# Mutating an antibody against alanyl-tRNA synthetase

The target is alanyl-tRNA synthetase from Granulicella aggregans, possibly just one domain of it. The site centres on two strands joined by a short loop, and the binder is an antibody Fv.

Target sequence: MTDTRLTFTSQVTDIRLESRSGLAARWQIALEHTLFTSASSTGTLLAIAPSGARLEVPVLGVVEEDGTVWHIVDKPLTDGTEVTGTLAEFLA

Starting design: VH: EVQLVESGGGLVQPGGSLRLSCAASGFTLSDYVIHWVRQAPGKGLEWVASILSSIGRTSYADSVKGRFTISADTSKNTAYLQMNSLRAEDTAVYYCARFRPVTFNSPGTADRDYWGQGTLVTVSS VL: DIQMTQSPSSLSASVGDRVTITCRASQSDEYLVVAWYQQKPGKAPKLLIYSDSNLQSGVPSRFSGSRSGTDFTLTISSLQPEDFATYYCQQISLFSLPTFGQGTKVELK

Computed backbone of the complex, before any changes:
Amino acid sequence: MTDTRLTFTSQVTDIRLESRSGLAARWQIALEHTLFTSASSTGTLLAIAPSGARLEVPVLGVVEEDGTVWHIVDKPLTDGTEVTGTLAEFLA
Amino acid sequence: EVQLVESGGGLVQPGGSLRLSCAASGFTLSDYVIHWVRQAPGKGLEWVASILSSIGRTSYADSVKGRFTISADTSKNTAYLQMNSLRAEDTAVYYCARFRPVTFNSPGTADRDYWGQGTLVTVSS
Amino acid sequence: DIQMTQSPSSLSASVGDRVTITCRASQSDEYLVVAWYQQKPGKAPKLLIYSDSNLQSGVPSRFSGSRSGTDFTLTISSLQPEDFATYYCQQISLFSLPTFGQGTKVELK
Repeated sequence: MTDTRLTFTSQVTDIRLESRSGLAARWQIALEHTLFTSASSTGTLLAIAPSGARLEVPVLGVVEEDGTVWHIVDKPLTDGTEVTGTLAEFLA
Repeated sequence: EVQLVESGGGLVQPGGSLRLSCAASGFTLSDYVIHWVRQAPGKGLEWVASILSSIGRTSYADSVKGRFTISADTSKNTAYLQMNSLRAEDTAVYYCARFRPVTFNSPGTADRDYWGQGTLVTVSS
Repeated sequence: DIQMTQSPSSLSASVGDRVTITCRASQSDEYLVVAWYQQKPGKAPKLLIYSDSNLQSGVPSRFSGSRSGTDFTLTISSLQPEDFATYYCQQISLFSLPTFGQGTKVELK
């Protein structure tokens, strides 16, 4: 099977706490640009640190507010973090 | 096969400048973080700088910040270390390297580290 | 930044000895691992152990790595003549620049 999932590169521009349940927290992050939409709202973000270390962060959903797409994640990604986004759905 | 080859080392006076090259083959350089690591004679390894050229990310050790610039030319598949305002303590063998990738929250893939042979920079009056 | 304190700075051992080298990270982190490298004179470093305890392909099984909190250990279960070298730990994390320990020189007696 050929993987035809859409990918894009971006940078984190903002982060906010969505909720805290016990010790677990949910965060919402804004990106400089994104291919995630309400219709295609799940996938992953891959963060790459200066050390070369990588963190794969699931995108659990999105919230659109005043023209900003907020990506729901379970790991904080700070402002300025470079990411590669991959949508979960394959496009025809 | 993956290879990294450094060049450009030599003898330079304090305050001088030198540009090192790290020619990559067997992989696309812009897909990986490329590192410079140096080792002064008889001393340990010191991380110097890194670049991920696909996104323009550069980072530097405090000891070289403001004096050294890491860059890449993707058409030549080559990374560079421009060293300005050189000091005696910059005397070292300089390696370029591609470390084994570490990915948190995801299965890793089979890989390994790759290092060049090193190039000697001597800063002496 | 996270400092790696490596000990001992040198040791002498005989063929067949068990050798233990330790690194301590200055702070704990969920997204921090340690790699171990071997370096012989005049050569580039060579990866032995990645992500604390995983053996790199092609490295003899007498090498092993372990972690307890902020303490990381490289063990050579039965030292061989070719293991005369200097060993370095390196921390790799999401939140710090990668740093090396000071090195441990292993000399055959």

Every structure and binding verdict here comes from computation, not experiment. Numbering runs sequentially along each chain. Each variant is made from, and compared with, the best so far, called the working design.

## Heavy-chain Arg57 to Trp and Arg112 to Lys

What follows from an aromatic ring in CDR-H2 and a conservative swap in CDR-H3?

Predicted affinity rises, and both mutations are kept. Arg57 hydrogen-bonds to the target's Ile48 backbone and lies against its Glu82. Trp gives up that backbone bond but covers target Ile48, Pro50, Gly52 and Glu82, suggesting that this patch suits a broad ring. Neither residue at heavy-chain 112 steadily touches the target, so Trp is the likelier cause, though it is not tested alone.

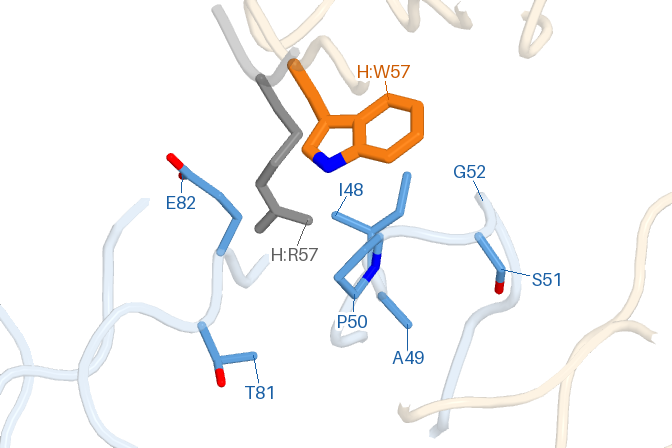
Heavy-chain Arg57 to Trp near target Ile48, Pro50, Gly52 and Glu82, with the old side chain gray, the new one orange and target residues blue. Here and below, any dashes link polar atoms that lie close in one sampled model; the discussion ignores those that don't recur across predictions.

## Heavy-chain Val33 to His and Pro101 to Ser

How do more polar residues in CDR-H1 and CDR-H3 fare?

They are predicted to boost binding and join the working design. Val33 now only grazes the target, whereas His reaches target Gly52 and hydrogen-bonds to the Ala49 backbone. Heavy-chain His35 and Ser50 also gain bonds to the backbone of target Ser51 and Pro50, respectively, so the loop seems to welcome polar partners. Heavy-chain 101 makes no steady contact either way, and its contribution is unknown.

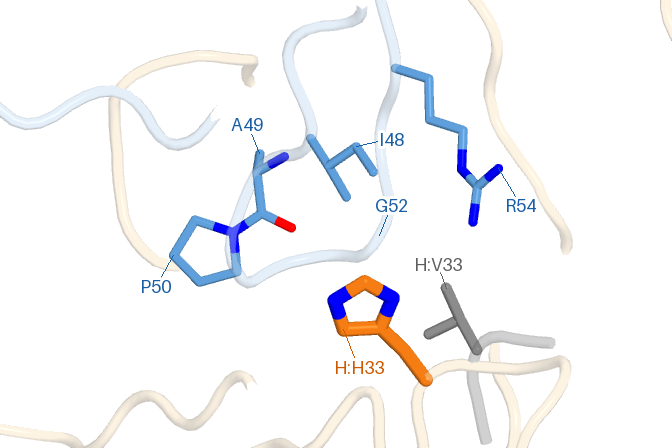
Heavy-chain Val33 to His beside target Ile48, Ala49, Pro50 and Gly52.

## Heavy-chain Ser50 to Asp and light-chain Leu97 to Ser

What happens with a charge in CDR-H2 and a smaller residue in CDR-L3?

Predicted affinity falls sharply. Asp loses serine's hydrogen bond to the target's Pro50 backbone, plausibly because a carboxylate cannot donate one to a carbonyl. Light-chain Ser97 abandons leucine's contact with that same proline. Heavy-chain His33 and His35 lose their backbone bonds too.

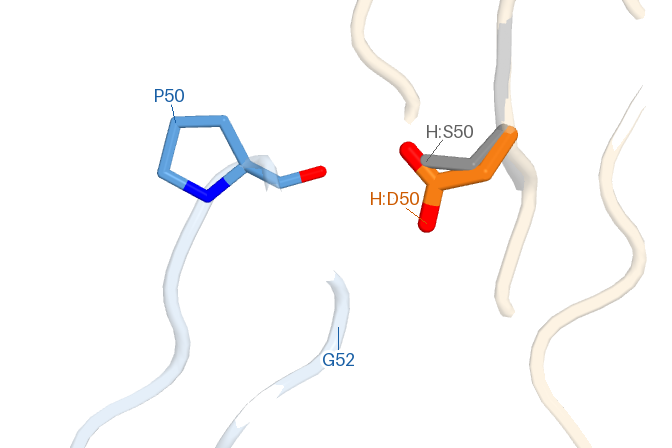
Heavy-chain Ser50 to Asp near target Pro50 and Gly52, with the old binder laid onto the new pose.

## Light-chain Ile92 to Met and Phe95 to Trp

How does CDR-L3 respond to a longer side chain and a larger ring?

This pair is predicted to diminish binding. Met settles against target Ser51, which Ile only brushes. Trp, however, leaves phenylalanine's place on target Leu77 and merely skims Thr78 and Thr81. Losing that hydrophobic contact may outweigh what Met adds.

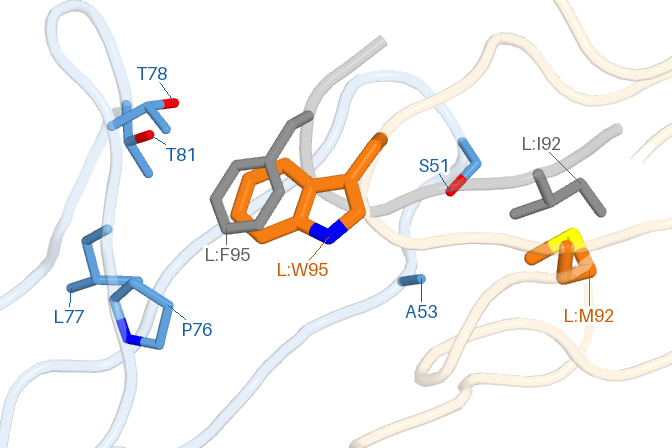
Light-chain Phe95 to Trp and Ile92 to Met with target Ser51, Ala53, Leu77, Thr78 and Thr81.

## Heavy-chain Ile55 to Gly and Phe104 to Ile

What comes of shrinking residues in CDR-H2 and CDR-H3?

Predicted affinity falls a long way. Gly has no side chain to replace isoleucine's contact with target Thr9. Ile104 keeps the backbone pairing with target Arg54 but loses the ring's contact with Ala53. Backbone pairing alone seems insufficient, although either mutation could be responsible.

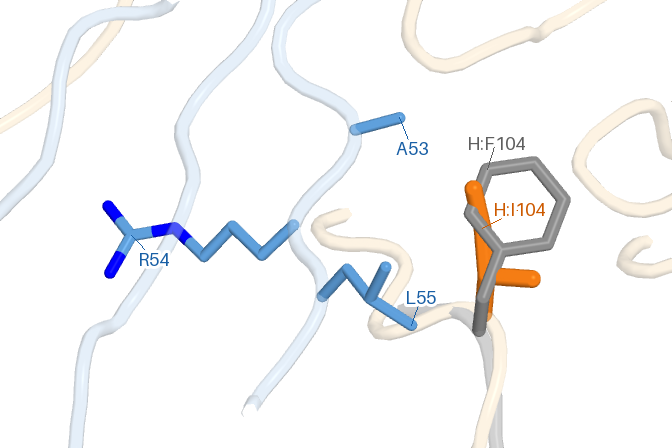
Heavy-chain Phe104 to Ile alongside target Ala53, Arg54 and Leu55.

## Light-chain Tyr31 to His and Phe95 to Asn

What if aromatic residues in CDR-L1 and CDR-L3 become smaller and more polar?

Predicted affinity falls. His rests on target Leu55 as Tyr does, but Asn loses phenylalanine's contact with target Leu77, and light-chain Leu94 slips off target Ala47. As with Trp at light-chain 95, leaving Leu77 uncovered is a plausible cost.

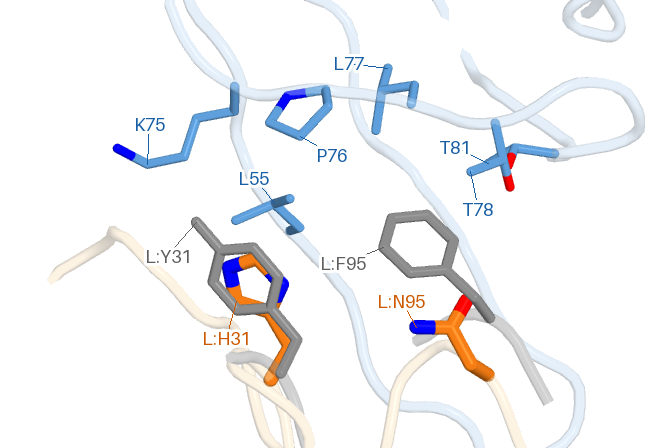
Light-chain Phe95 to Asn and Tyr31 to His with target Leu55, Leu77, Thr78 and Thr81.

## Light-chain Leu94 to Ser and Pro98 to His

How do two polar replacements in CDR-L3 perform?

They are predicted to diminish binding greatly, and no reliable bound structure emerges. In the working design, Leu94 nestles against target Ala47, Arg54 and Leu55, while Pro98 meets target Ser51. Ser removes hydrophobic bulk and His may reshape the CDR, but the new contacts are unknown.

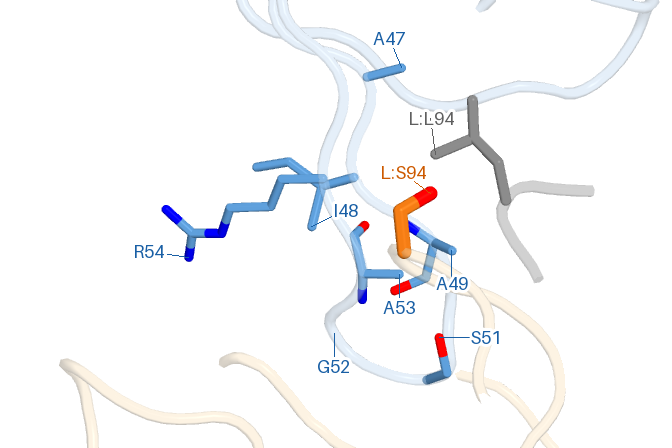
Light-chain Leu94 to Ser near target Ala47, Ala53 and Arg54, with the variant laid onto the earlier design's pose.

## Heavy-chain Val102 to Pro and light-chain Leu94 to Ile

What do two nonpolar swaps in CDR-H3 and CDR-L3 bring?

Predicted affinity falls steeply. Pro retains valine's contact with target Ala53 and its backbone bond with Arg54. Ile still meets target Arg54 and Leu55, trading Ala47 for Ala53, while heavy-chain His35 loses its bond to target Ser51. These modest shifts do not readily explain so large a drop.

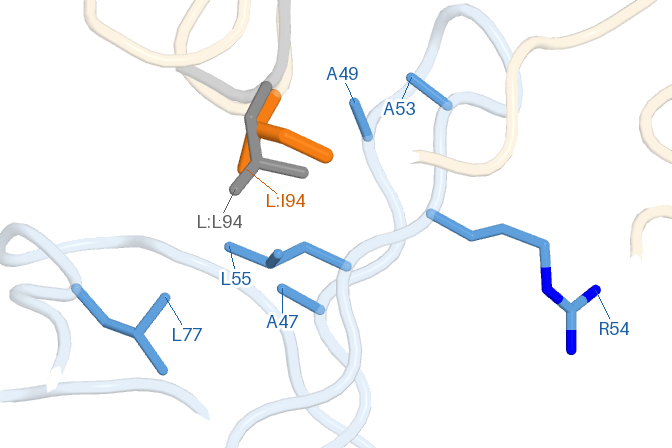
Light-chain Leu94 to Ile among target Ala47, Ala53, Arg54 and Leu55.

## Heavy-chain Val102 to Leu and light-chain Tyr31 to Arg

What results from enlarging a CDR-H3 residue and charging one in CDR-L1?

A large fall in affinity is predicted, with no dependable placement of the antibody. Val102 normally sits on target Ala53 and pairs with the Arg54 backbone, where Leu might fit poorly. Arg replaces the ring lying on target Leu55, perhaps bringing charge to a greasy spot. Both explanations remain conjecture.

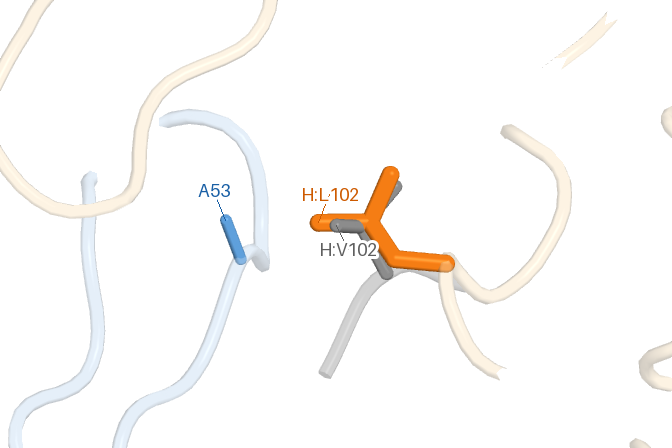
Heavy-chain Val102 to Leu beside target Ala53, with the variant laid onto the earlier design's pose.

## Heavy-chain Leu52 to Tyr and light-chain Ser93 to Val

How does added bulk in CDR-H2 and CDR-L3 play out?

It is predicted to diminish binding. Tyr touches target Ile48 as Leu does, and Val, like Ser, only grazes the target. Elsewhere, heavy-chain His35 and Trp57 lose hydrogen bonds to target Ser51 and Glu82, respectively. The larger side chains may nudge their neighbours out of position.

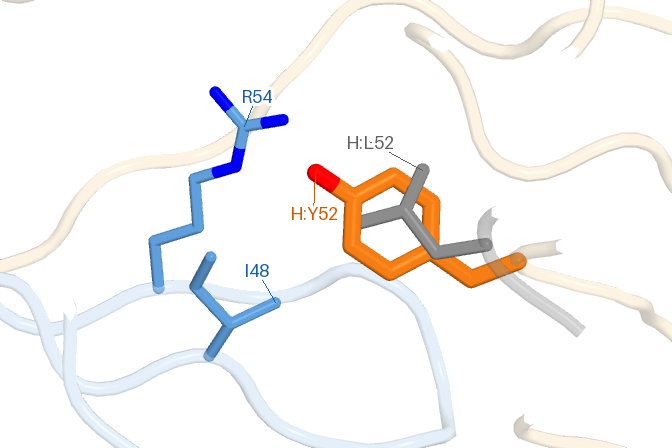
Heavy-chain Leu52 to Tyr near target Ile48 and Arg54.

## Heavy-chain Ser50 to Thr and Leu52 to Trp

What is the effect of enlarging two CDR-H2 residues together?

Predicted affinity falls substantially. Thr has a hydroxyl yet, like Asp, loses the bond to target Pro50, so geometry probably matters as well as chemistry. Trp52 keeps leucine's contact with target Ile48, but heavy-chain Trp57 loses its own, which suggests crowding. Heavy-chain His35 also parts from target Ser51.

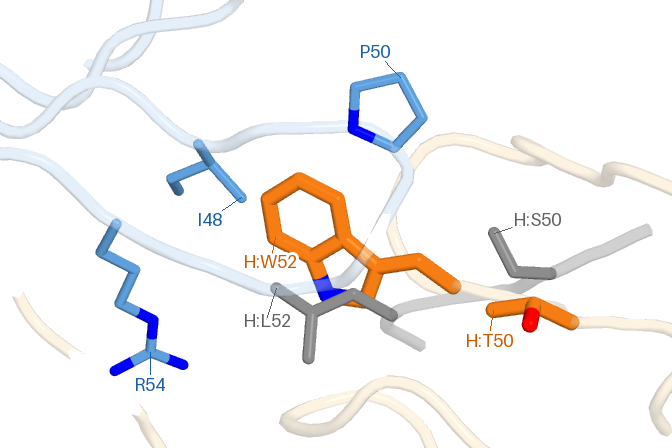
Heavy-chain Leu52 to Trp and Ser50 to Thr with target Ile48, Pro50 and Arg54.

## Heavy-chain Leu52 to Asp and Asn105 to Pro

What do an acid in CDR-H2 and a proline in CDR-H3 do?

The variant is predicted to diminish binding severely. Leu52 lies on target Ile48 and Asn105 on target Leu55, and neither replacement keeps steady contact. A carboxylate is a poor partner for isoleucine, and proline may bend CDR-H3, where heavy-chain Thr103 also leaves target Arg54.

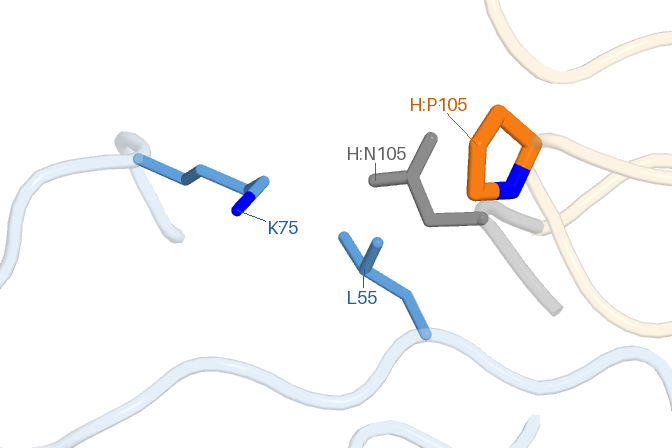
Heavy-chain Asn105 to Pro near target Leu55 and Lys75.

## Heavy-chain Ile55 to Leu and Thr103 to Asp

What about an isomer in CDR-H2 with an acid in CDR-H3?

Predicted affinity rises, and this becomes the working design. Leu touches target Thr9 more lightly than Ile does, while heavy-chain Trp57 gains contact there but loses its bond to target Glu82. Heavy-chain Phe104 picks up target Leu55. Asp, like Thr, lies against target Arg54. Opposite charges may help, but no salt bridge appears, and neither mutation can be credited alone.

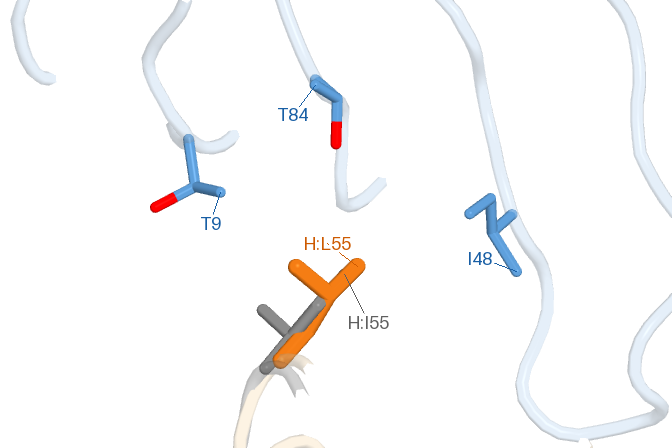
Heavy-chain Ile55 to Leu near target Thr9, Ile48 and Thr84.

## Light-chain Leu94 to Asn and Phe95 to Met

What happens when CDR-L3 takes an amide beside a flexible nonpolar side chain?

Predicted affinity falls heavily, and the complex cannot be modelled with confidence. The mutations replace Leu94 on target Ala47, Arg54 and Leu55, and Phe95 on target Leu77 and Thr78. Together with the Ser and Ile variants, this suggests that light-chain 94 needs both leucine's greasiness and its shape, though none changes it alone.

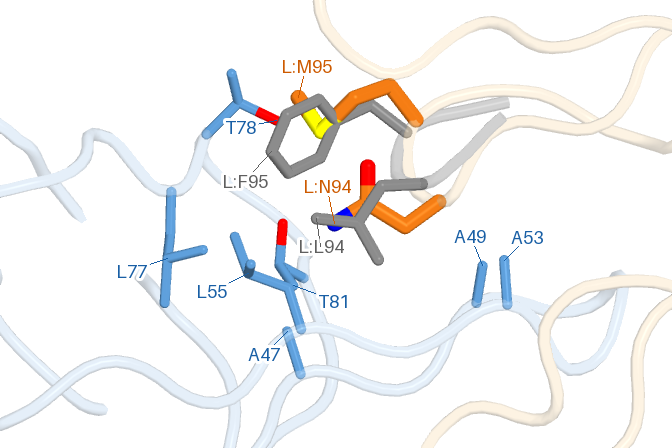
Light-chain Phe95 to Met and Leu94 to Asn near target Ala47, Leu55, Leu77 and Thr78, with the variant laid onto the earlier design's pose.

## Heavy-chain Phe104 to Gln and light-chain Leu97 to Tyr

How does removing a ring from CDR-H3 and adding one to CDR-L3 turn out?

The exchange is predicted to diminish binding markedly. Gln keeps the backbone bond with target Arg54 and touches Arg54 and Leu55 but, like Ile, misses Ala53. Tyr loses leucine's contact with target Pro50, and heavy-chain His35 shifts from target Ser51 to Pro50. The fit around the target loop appears disturbed.

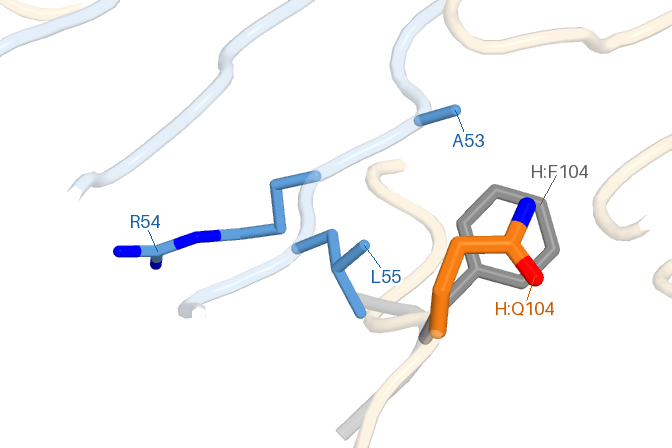
Heavy-chain Phe104 to Gln alongside target Ala53, Arg54 and Leu55.

## The resulting design

The best design carries heavy-chain Val33 to His, Ile55 to Leu, Arg57 to Trp, Pro101 to Ser, Thr103 to Asp and Arg112 to Lys. Its predicted affinity is far above the starting design's, and its interface is modelled confidently.

Final sequence: VH: EVQLVESGGGLVQPGGSLRLSCAASGFTLSDYHIHWVRQAPGKGLEWVASILSSLGWTSYADSVKGRFTISADTSKNTAYLQMNSLRAEDTAVYYCARFRSVDFNSPGTADKDYWGQGTLVTVSS VL: DIQMTQSPSSLSASVGDRVTITCRASQSDEYLVVAWYQQKPGKAPKLLIYSDSNLQSGVPSRFSGSRSGTDFTLTISSLQPEDFATYYCQQISLFSLPTFGQGTKVELK

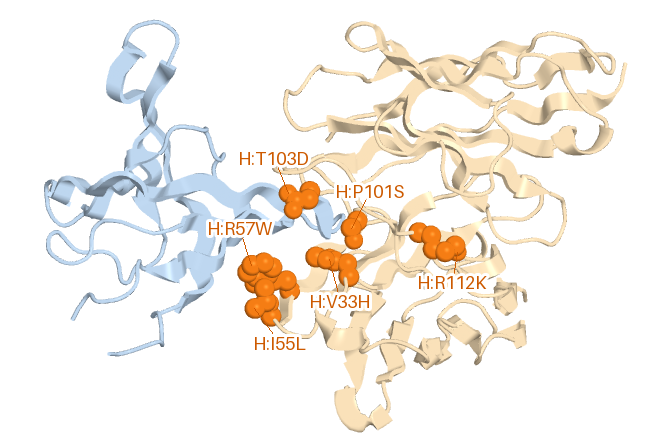
The whole final complex, with the target pale blue, the binder pale orange and side chains that differ from the start as orange spheres.

## What this target wants

Because mutations come in pairs, single-position preferences are inferences. Around target Ala49 to Ser51, the predictions favor hydrogen bonds to the backbone from heavy-chain His33, His35 and Ser50, with light-chain Leu97 and Pro98 packed alongside. Over target Ile48 and Glu82, they favor a broad ring at heavy-chain 57 beside the smaller Leu52.

Along target Ala53 to Glu56, they favor backbone bonds with heavy-chain Val102, Phe104 and Asn105, with Asp103 beside the target's arginine. Nonpolar cover comes from heavy-chain Phe104 and light-chain Tyr31 and Leu94 around target Leu55, and from light-chain Phe95 on target Leu77.

The predictions argue against charge or extra bulk at heavy-chain 50 and 52, proline at heavy-chain 102 or 105, and replacing heavy-chain Phe104 or light-chain Leu94, Phe95 or Leu97, even with other hydrophobic residues.